An isoleucine on one of the target's helices lies at the heart of this site, ringed by nonpolar side chains from the binder. The target is a bacterial Acb2/Tad1 hairpin domain-containing protein, possibly just one domain of it, and the binder is a nanobody. Nothing here is measured: both structures and outcomes are computed predictions.

Target sequence: MSKLSAEQEADLDHAYGYHAPSPDQIERYAAINAAAKNFERVVLEQCPSSADRSAAQRQIRDARMTANRSIALHK

Starting nanobody: QWQLVESGGGLVQAGGSLRLSCTASGFTYIPDIMGWYRQTAGNEREWVAFIYKDGTTYYADSVKGRFTISRDNAKNTVYLQMNSLKPEDTAVYYCATLDVPRGYLMSWGQGTPVTVSS

Predicted structure:
């Protein structure tokens, strides 16, 4: 008994497949990475050492990865 | 991150040629994409050429027909053959990799300066 439609299976194949980046996407990844690095730099410069600062750093790095995934998976 | 070492820059007369090389290390796999950027003073870094693991290439319009990118996957090395050089090609040239498994991180070399005199 199948729980997934053909469309759902195709969406999984797309989401978990390799998507070779185009030159335009590489430029978009570079922009996202640079912005994230700059945000983390400001956090390190402006925030006292604390658990909250460490959490902010992790959250910036997570946001970078998620943003780049949106670029990579866009049809 | 990937460690990238560029070489081959220098001073050359307009119409001349240079060959840049860049060796990538730091991981047990080869990068999906390697490429070259360049930067002139006061301007943003711009892409020049990319080459993919499978040999597919892309060039910026300003260098098409004059520059050729190639790679040696066994040596983890990318090359940029620059022919018919113009004073406008004067820049610091940076090797770059895109690390797809690590979430599309870019790694950069230190840069190798190229000066094309008229």
């Amino acid at each position: 008994m199948s729980k997934l439609s053909a469309e759902q299976e195709a969406d999984l194949d797309h989401a978990y497949g390799y998507h070779a980046p185009s030159p335009d996407q590489i430029e978009r990844y570079a922009a996202i990475n640079a912005a994230a690095k700059n945000f983390e730099r400001v956090v390190l410069e402006q925030c006292p050492s604390s658990a909250d600062r460490s959490a902010a750093q992790r959250q910036i790095r997570d946001a970078r990865m998620t943003a780049n995934r949106s670029i990579a998976l866009h049809k | 991150q990937w460690q990238l070492v560029e070489s081959g820059g220098g001073l050359v007369q307009a119409g001349g040629s240079l060959r840049l090389s860049c060796t990538a290390s730091g991981f047990t796999y080869i990068p999906d994409i390697m490429g070259w950027y360049r930067q002139t003073a006061g301007n943003e870094r711009e892409w020049v050429a990319f080459i993919y693991k499978d040999g597919t290439t892309y060039y910026a319009d300003s260098v098409k027909g004059r520059f050729t990118i190639s790679r040696d996957n066994a040596k983890n090395t990318v090359y940029l053959q620059m022919n018919s050089l113009k004073p406008e090609d004067t820049a610091v040239y940076y090797c770059a990799t895109l690390d797809v498994p690590r979430g599309y991180l870019m790694s950069w070399g230190q840069g190798t300066p190229v000066t094309v005199s008229s």

Residues are numbered sequentially along each chain, not by an antibody scheme, and that target isoleucine is Ile26. Each round makes its swaps in the best design so far, within the nanobody's binding loops, CDR1, CDR2 and CDR3.

## Round 1

What would you expect from Asp32→Ala + Ile33→Pro?

Expect weaker binding. In CDR1, Asp32 grazes the target's Tyr18, while Ile33 rests on its Pro21 and Ile26. The variant cannot be placed reliably on the target. Proline may distort the loop, but either swap could be responsible.

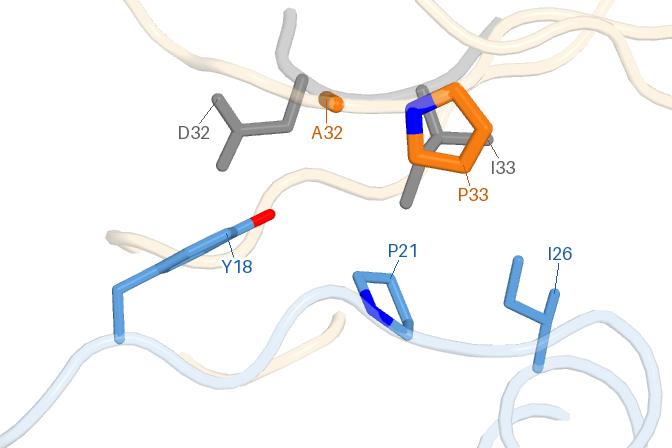
Ile33→Pro + Asp32→Ala, with old side chains in gray, new ones in orange, and target Tyr18, Pro21 and Ile26 in blue. In every panel, a dashed line is a polar contact in that particular model; a bond that most other predictions lack is treated as absent in the text.

## Round 2

True or false: Asp32→Ile would outperform the starting design.

False, it is predicted to underperform. Asp32 only brushes the target's Tyr18, yet with isoleucine there the binder's placement becomes uncertain. So slight a contact does not explain the loss, though the position may prefer a polar side chain.

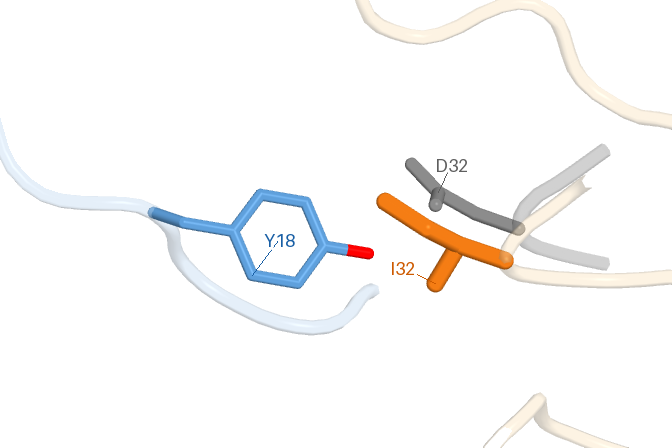
Asp32→Ile beside the target's Tyr18.

## Round 3

Where does Gly103→Met stand relative to the starting design?

Ahead in predicted binding, so the swap is carried forward. This CDR3 residue keeps its backbone hydrogen bonds to the target's Arg64 and Asn68, and its new side chain lies against Met65, Asn68 and Arg69 on the same helix. Flexible, nonpolar methionine probably covers surface that glycine leaves bare. That apparently outweighs the binder's Leu98 losing contact with target Tyr29, and its Tyr104 with target Asn68.

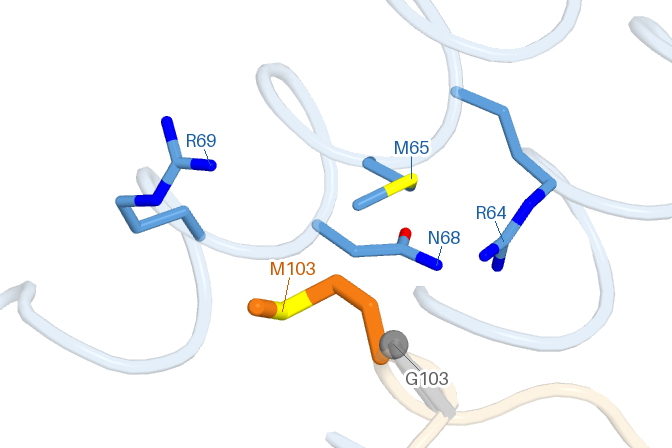
Gly103→Met with target Arg64, Met65, Asn68 and Arg69.

## Round 4

Would Phe50→Trp + Met106→Asn be a gain or a loss for binding?

A large predicted loss. Phe50 in CDR2 covers the target's Pro23 and Ile26, and Met106 in CDR3 covers its Ile26 and Ala30. No trustworthy complex emerges for the variant. Tryptophan may be too bulky for this patch, or asparagine too short and polar.

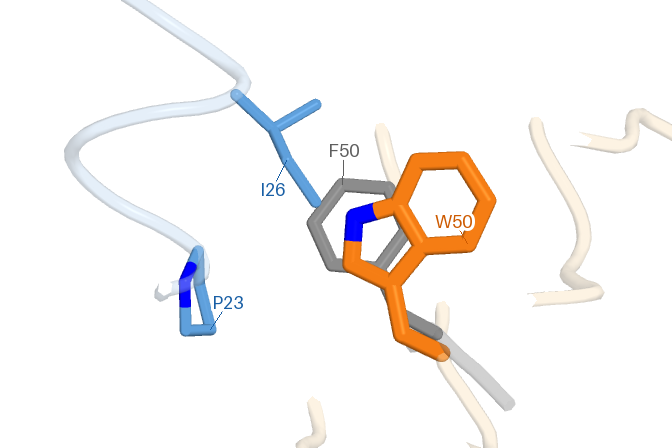
Phe50→Trp beside target Pro23 and Ile26.

## Round 5

After Tyr52→Val, does the nanobody bind more or less tightly?

Less tightly, the prediction suggests. Tyr52 in CDR2 leans on the target's Pro21 and hydrogen-bonds to its backbone. Valine offers neither an aromatic ring to lie against proline nor a hydroxyl, which may be why the variant has no dependable fit.

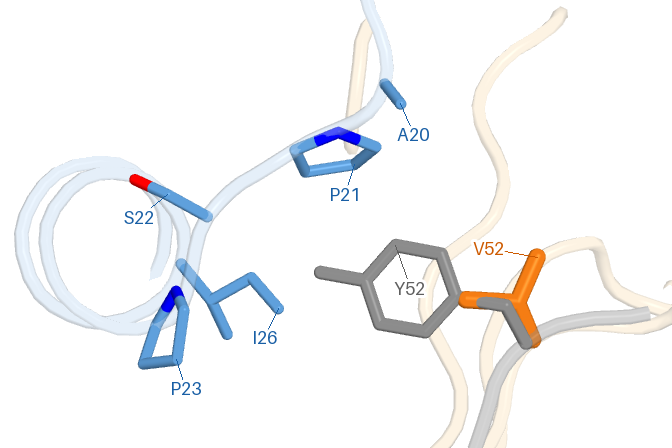
Tyr52→Val near target Pro21, Ser22, Pro23 and Ile26.

## Round 6

What would you expect if Tyr58→Met + Met103→Asp were applied?

Expect much weaker binding. Tyr58 in CDR2 sits against the target's Pro23, and Met103 spans its Met65, Asn68 and Arg69. The new contacts are too uncertain to read, but losing either the ring or the long nonpolar chain could cost packing.

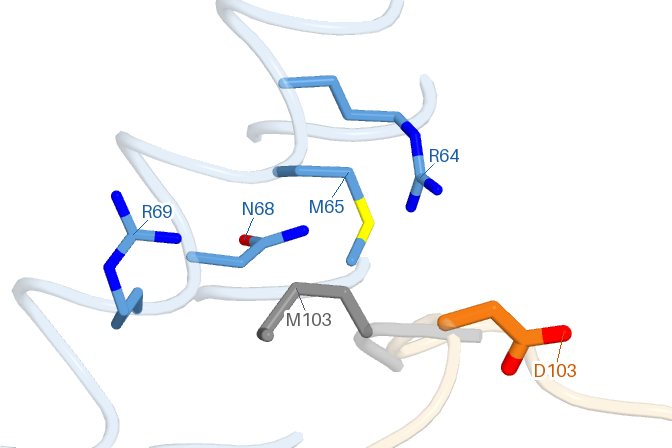
Met103→Asp with target Arg64, Met65, Asn68 and Arg69.

## Round 7

True or false: Tyr52→Gly + Tyr104→Gln would beat the best design so far.

False, it is predicted to fall far short. Tyr52 holds the target's Pro21, while Tyr104 in CDR3 touches its Tyr29 and Ala72 and makes a backbone hydrogen bond to its Asn33. The variant has no clear binding position, plausibly because aromatic surface disappears from both loops at once.

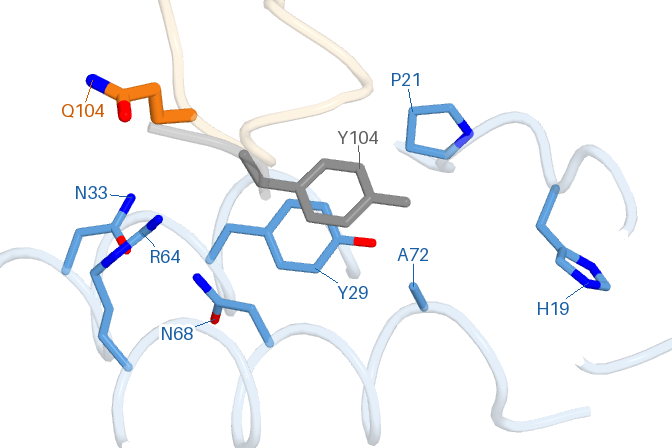
Tyr104→Gln among target residues including Tyr29, Asn33 and Ala72.

## Round 8

Where does Leu98→Phe + Met103→Gly stand against the best design so far?

Behind it, as computed, and without a reliable placement. Leu98 in CDR3 meets the target's Pro21 and Ile26, where phenylalanine might be crowded. Glycine gives up the side chain that reaches target Met65, Asn68 and Arg69, undoing round 3, which could account for the loss by itself.

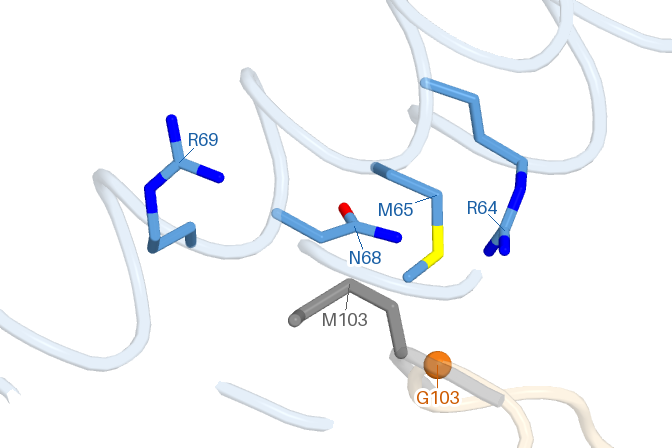
Met103→Gly beside target Arg64, Met65, Asn68 and Arg69.

## Round 9

Would Ile33→Val + Tyr58→Phe be a gain or a loss?

A predicted gain, and both swaps are kept. Ile33 by now touches only the target's Pro21, whereas Val33 touches its Ile26. Phe58 rests on target Pro23 as tyrosine does, suggesting that the hydroxyl is dispensable. Both swaps trim a side chain while preserving nonpolar contact, and neither can be credited alone.

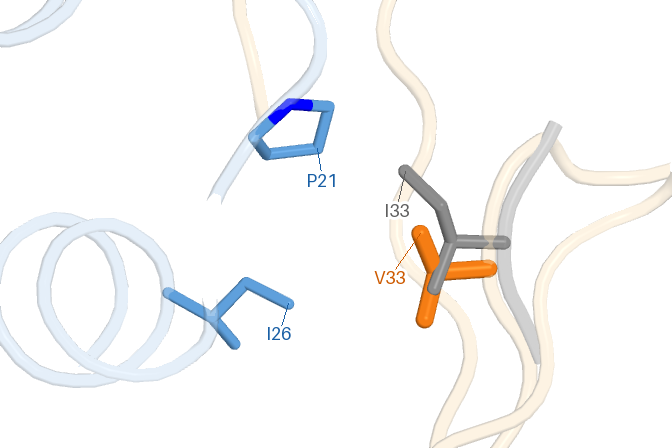
Ile33→Val with target Pro21 and Ile26.

## Round 10

After Met106→Ser, is binding tighter or looser?

Far looser, by prediction. Met106 lies across the target's Ile26 and Ala30, and with serine the binder finds no convincing position. A small polar side chain probably cannot cover this hydrophobic stretch of helix. Because the swap comes alone, it shows that this position matters in its own right.

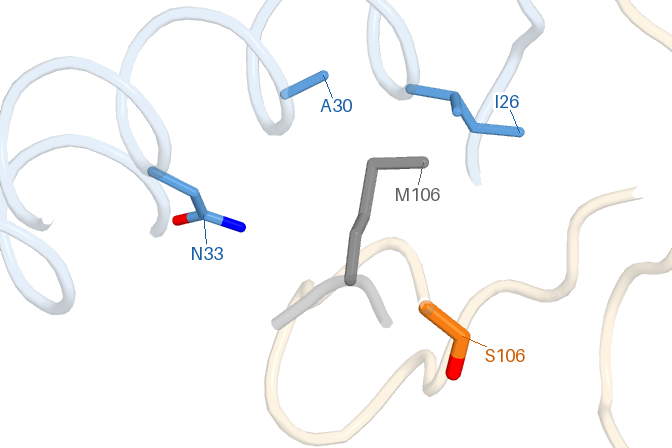
Met106→Ser near target Ile26, Ala30 and Asn33.

## Round 11

What would you expect from Met103→Asp on its own?

Expect weaker binding. Aspartate retains the backbone hydrogen bonds to the target's Arg64 and Asn68 and still touches its Met65, but loses methionine's packing against its Arg69. Although nearby arginines might seem to invite a negative charge, reach and nonpolar surface appear to count for more.

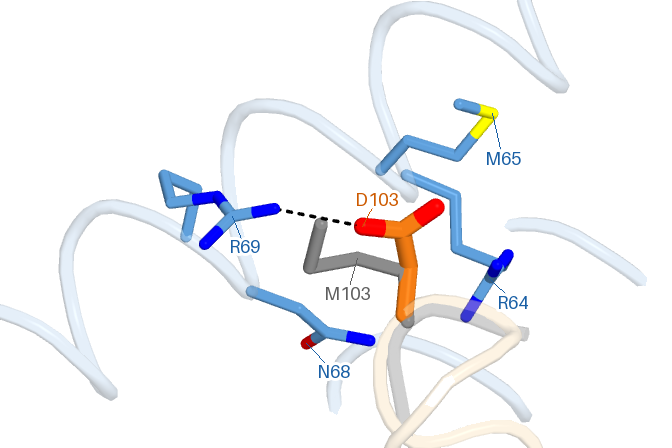
Met103→Asp facing target Arg64, Met65, Asn68 and Arg69.

## Round 12

True or false: Val33→Leu + Phe58→Met would outperform the best design so far.

False, its computed binding is far poorer. Val33 contacts the target's Ile26 and Phe58 its Pro23, but the variant's arrangement is unresolved. Leucine may fit badly, or methionine may be a poor substitute for a flat ring. Methionine at 58 also features in the large loss of round 6, there too with a second swap.

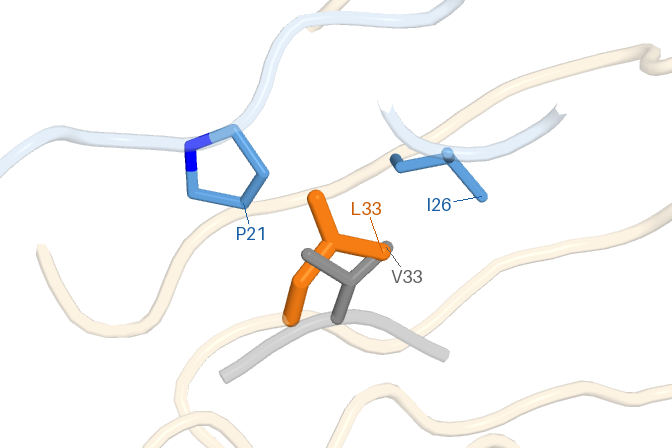
Val33→Leu beside target Pro21 and Ile26.

## Round 13

Where does Phe50→Lys + Met106→Ile stand relative to the best design so far?

Far behind in the prediction, with no credible complex. Phe50 and Met106 share the target's Ile26 and reach its Pro23 and Ala30, respectively. Lysine would bring a charge onto this nonpolar patch, and branched isoleucine may not follow methionine's path.

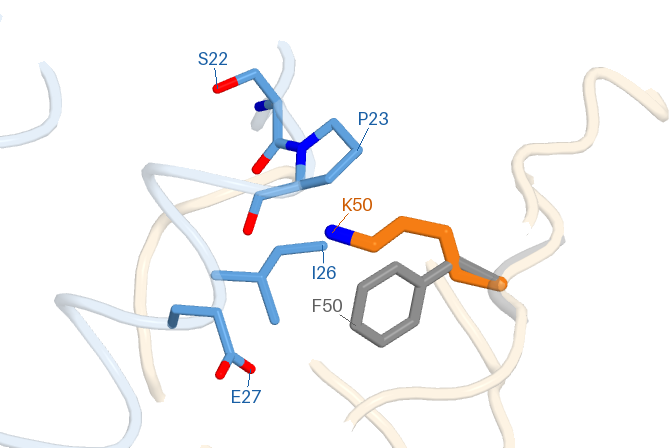
Phe50→Lys, laid onto the earlier design's pose, with target Pro23, Ile26 and Glu27.

## Round 14

Would Phe50→Arg + Leu98→Gly be a gain or a loss?

A large loss, as modelled. The swaps remove the ring that covers target Pro23 and Ile26 and the side chain that meets target Pro21 and Ile26, leaving the binder's position in doubt. The target's acidic Glu27 is nearby, but any attraction to arginine seems insufficient to repay the lost hydrophobic cover.

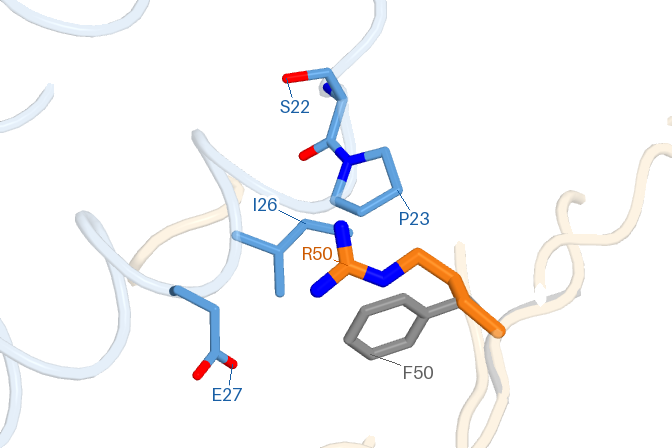
Phe50→Arg, superimposed on the earlier design's pose, with target Pro23, Ile26 and Glu27.

## Round 15

After Val100→Ile + Met106→Leu, does the nanobody bind more or less tightly?

Much less tightly, according to the prediction. In CDR3, Val100 only skims the target's Tyr18, while Ile100 settles against its Tyr18 and Pro21. Leu106 meets target Ile26 and Ala30 just as methionine does. However, a hydrogen bond that the binder's Asp32 now makes to target Tyr18 disappears. That may contribute, though the contacts do not readily explain so large a drop.

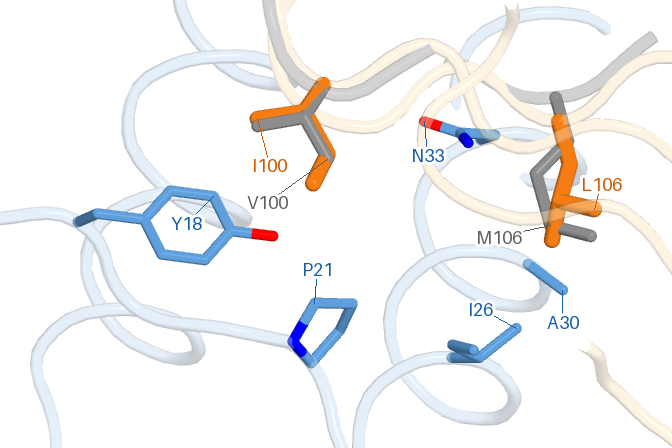
Val100→Ile + Met106→Leu with target Tyr18, Pro21, Ile26 and Ala30.

## Round 16

What would you expect from Leu98→Val + Leu105→Asp?

Expect much stronger binding, and both CDR3 swaps are carried forward. Val98 keeps leucine's contact with target Ile26 but releases target Pro21, which the binder's Val33 and Tyr104 now reach. Leu105 lies against target Arg64, whereas Asp105 only grazes that residue and target Asn33.

The smaller valine may let its neighbours close in, and aspartate may suit the positive charge nearby, although no salt bridge appears. Their separate contributions are unknown.

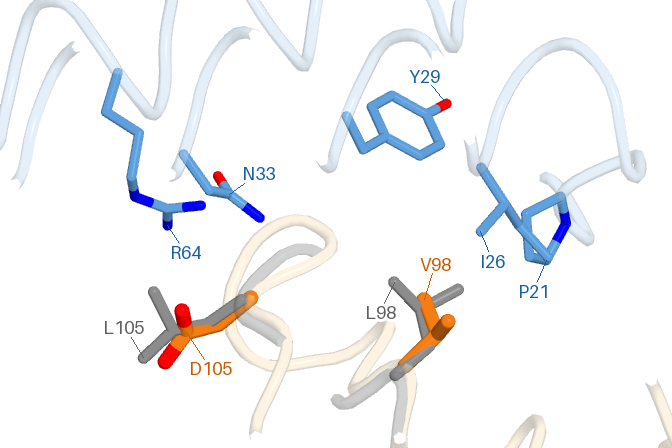
Leu98→Val + Leu105→Asp with target Pro21, Ile26, Asn33 and Arg64.

## Round 17

True or false: Met103→Asp + Met106→Phe would beat the best design so far.

False, it is predicted to do far worse. Asp103 keeps the backbone hydrogen bonds and the contact with target Met65, and forms a salt bridge with target Arg69, but no longer packs against that arginine or target Asn68. Phe106 adds the target's Tyr29 to its Ile26 and Ala30.

Meanwhile, the binder's Phe50 parts from target Pro23, and its Val98 from target Ile26. The bulky new ring may push them away, compounding a swap already unfavorable in round 11.

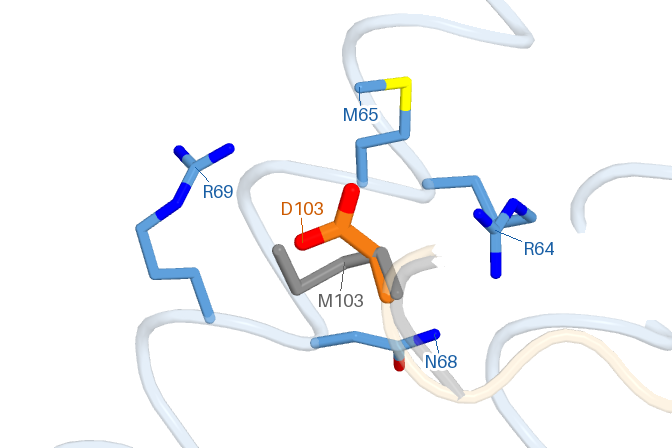
Met103→Asp alongside target Arg64, Met65, Asn68 and Arg69.

## What this target wants

The best design overall comes from round 16 and is predicted to bind far better than the start. It carries Ile33→Val + Tyr58→Phe + Leu98→Val + Gly103→Met + Leu105→Asp.

Final nanobody: QWQLVESGGGLVQAGGSLRLSCTASGFTYIPDVMGWYRQTAGNEREWVAFIYKDGTTFYADSVKGRFTISRDNAKNTVYLQMNSLKPEDTAVYYCATVDVPRMYDMSWGQGTPVTVSS

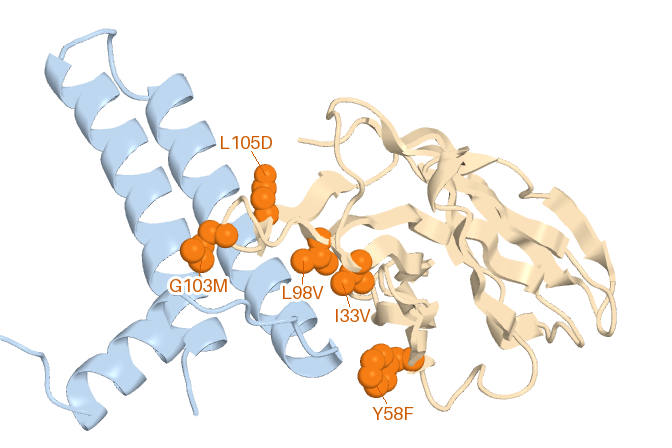
The whole final complex, with the target in pale blue, the binder in pale orange, and side chains that differ from the start as orange spheres.

The predictions favor closely fitted nonpolar cover over the target's Ile26, supplied by the binder's Val33, Phe50, Val98 and Met106. They also favor aromatic rings against the target's prolines: Tyr52 and Tyr104 on Pro21, and Trp47, Phe50 and Phe58 on Pro23. At binder position 103, methionine does better than glycine or aspartate, probably by reaching along the helix from target Met65 to Arg69.

Hydrogen bonds complete the modelled interface. The binder's Asp32 pairs with target Tyr18, its Tyr37 with target Glu27, and its Tyr52 and Tyr104 with the target's backbone. The CDR3 backbone engages target Asn33, Arg64 and Asn68.

Single swaps argue against isoleucine at binder position 32, valine at 52, aspartate at 103 and especially serine at 106. Paired swaps warn, less directly, against charge or extra bulk at 50, methionine at 58, and even other hydrophobic residues at 106. Overall, the predictions favor keeping the aromatic rings and both CDR3 methionines, with compact valines at 33 and 98 and aspartates at 32 and 105.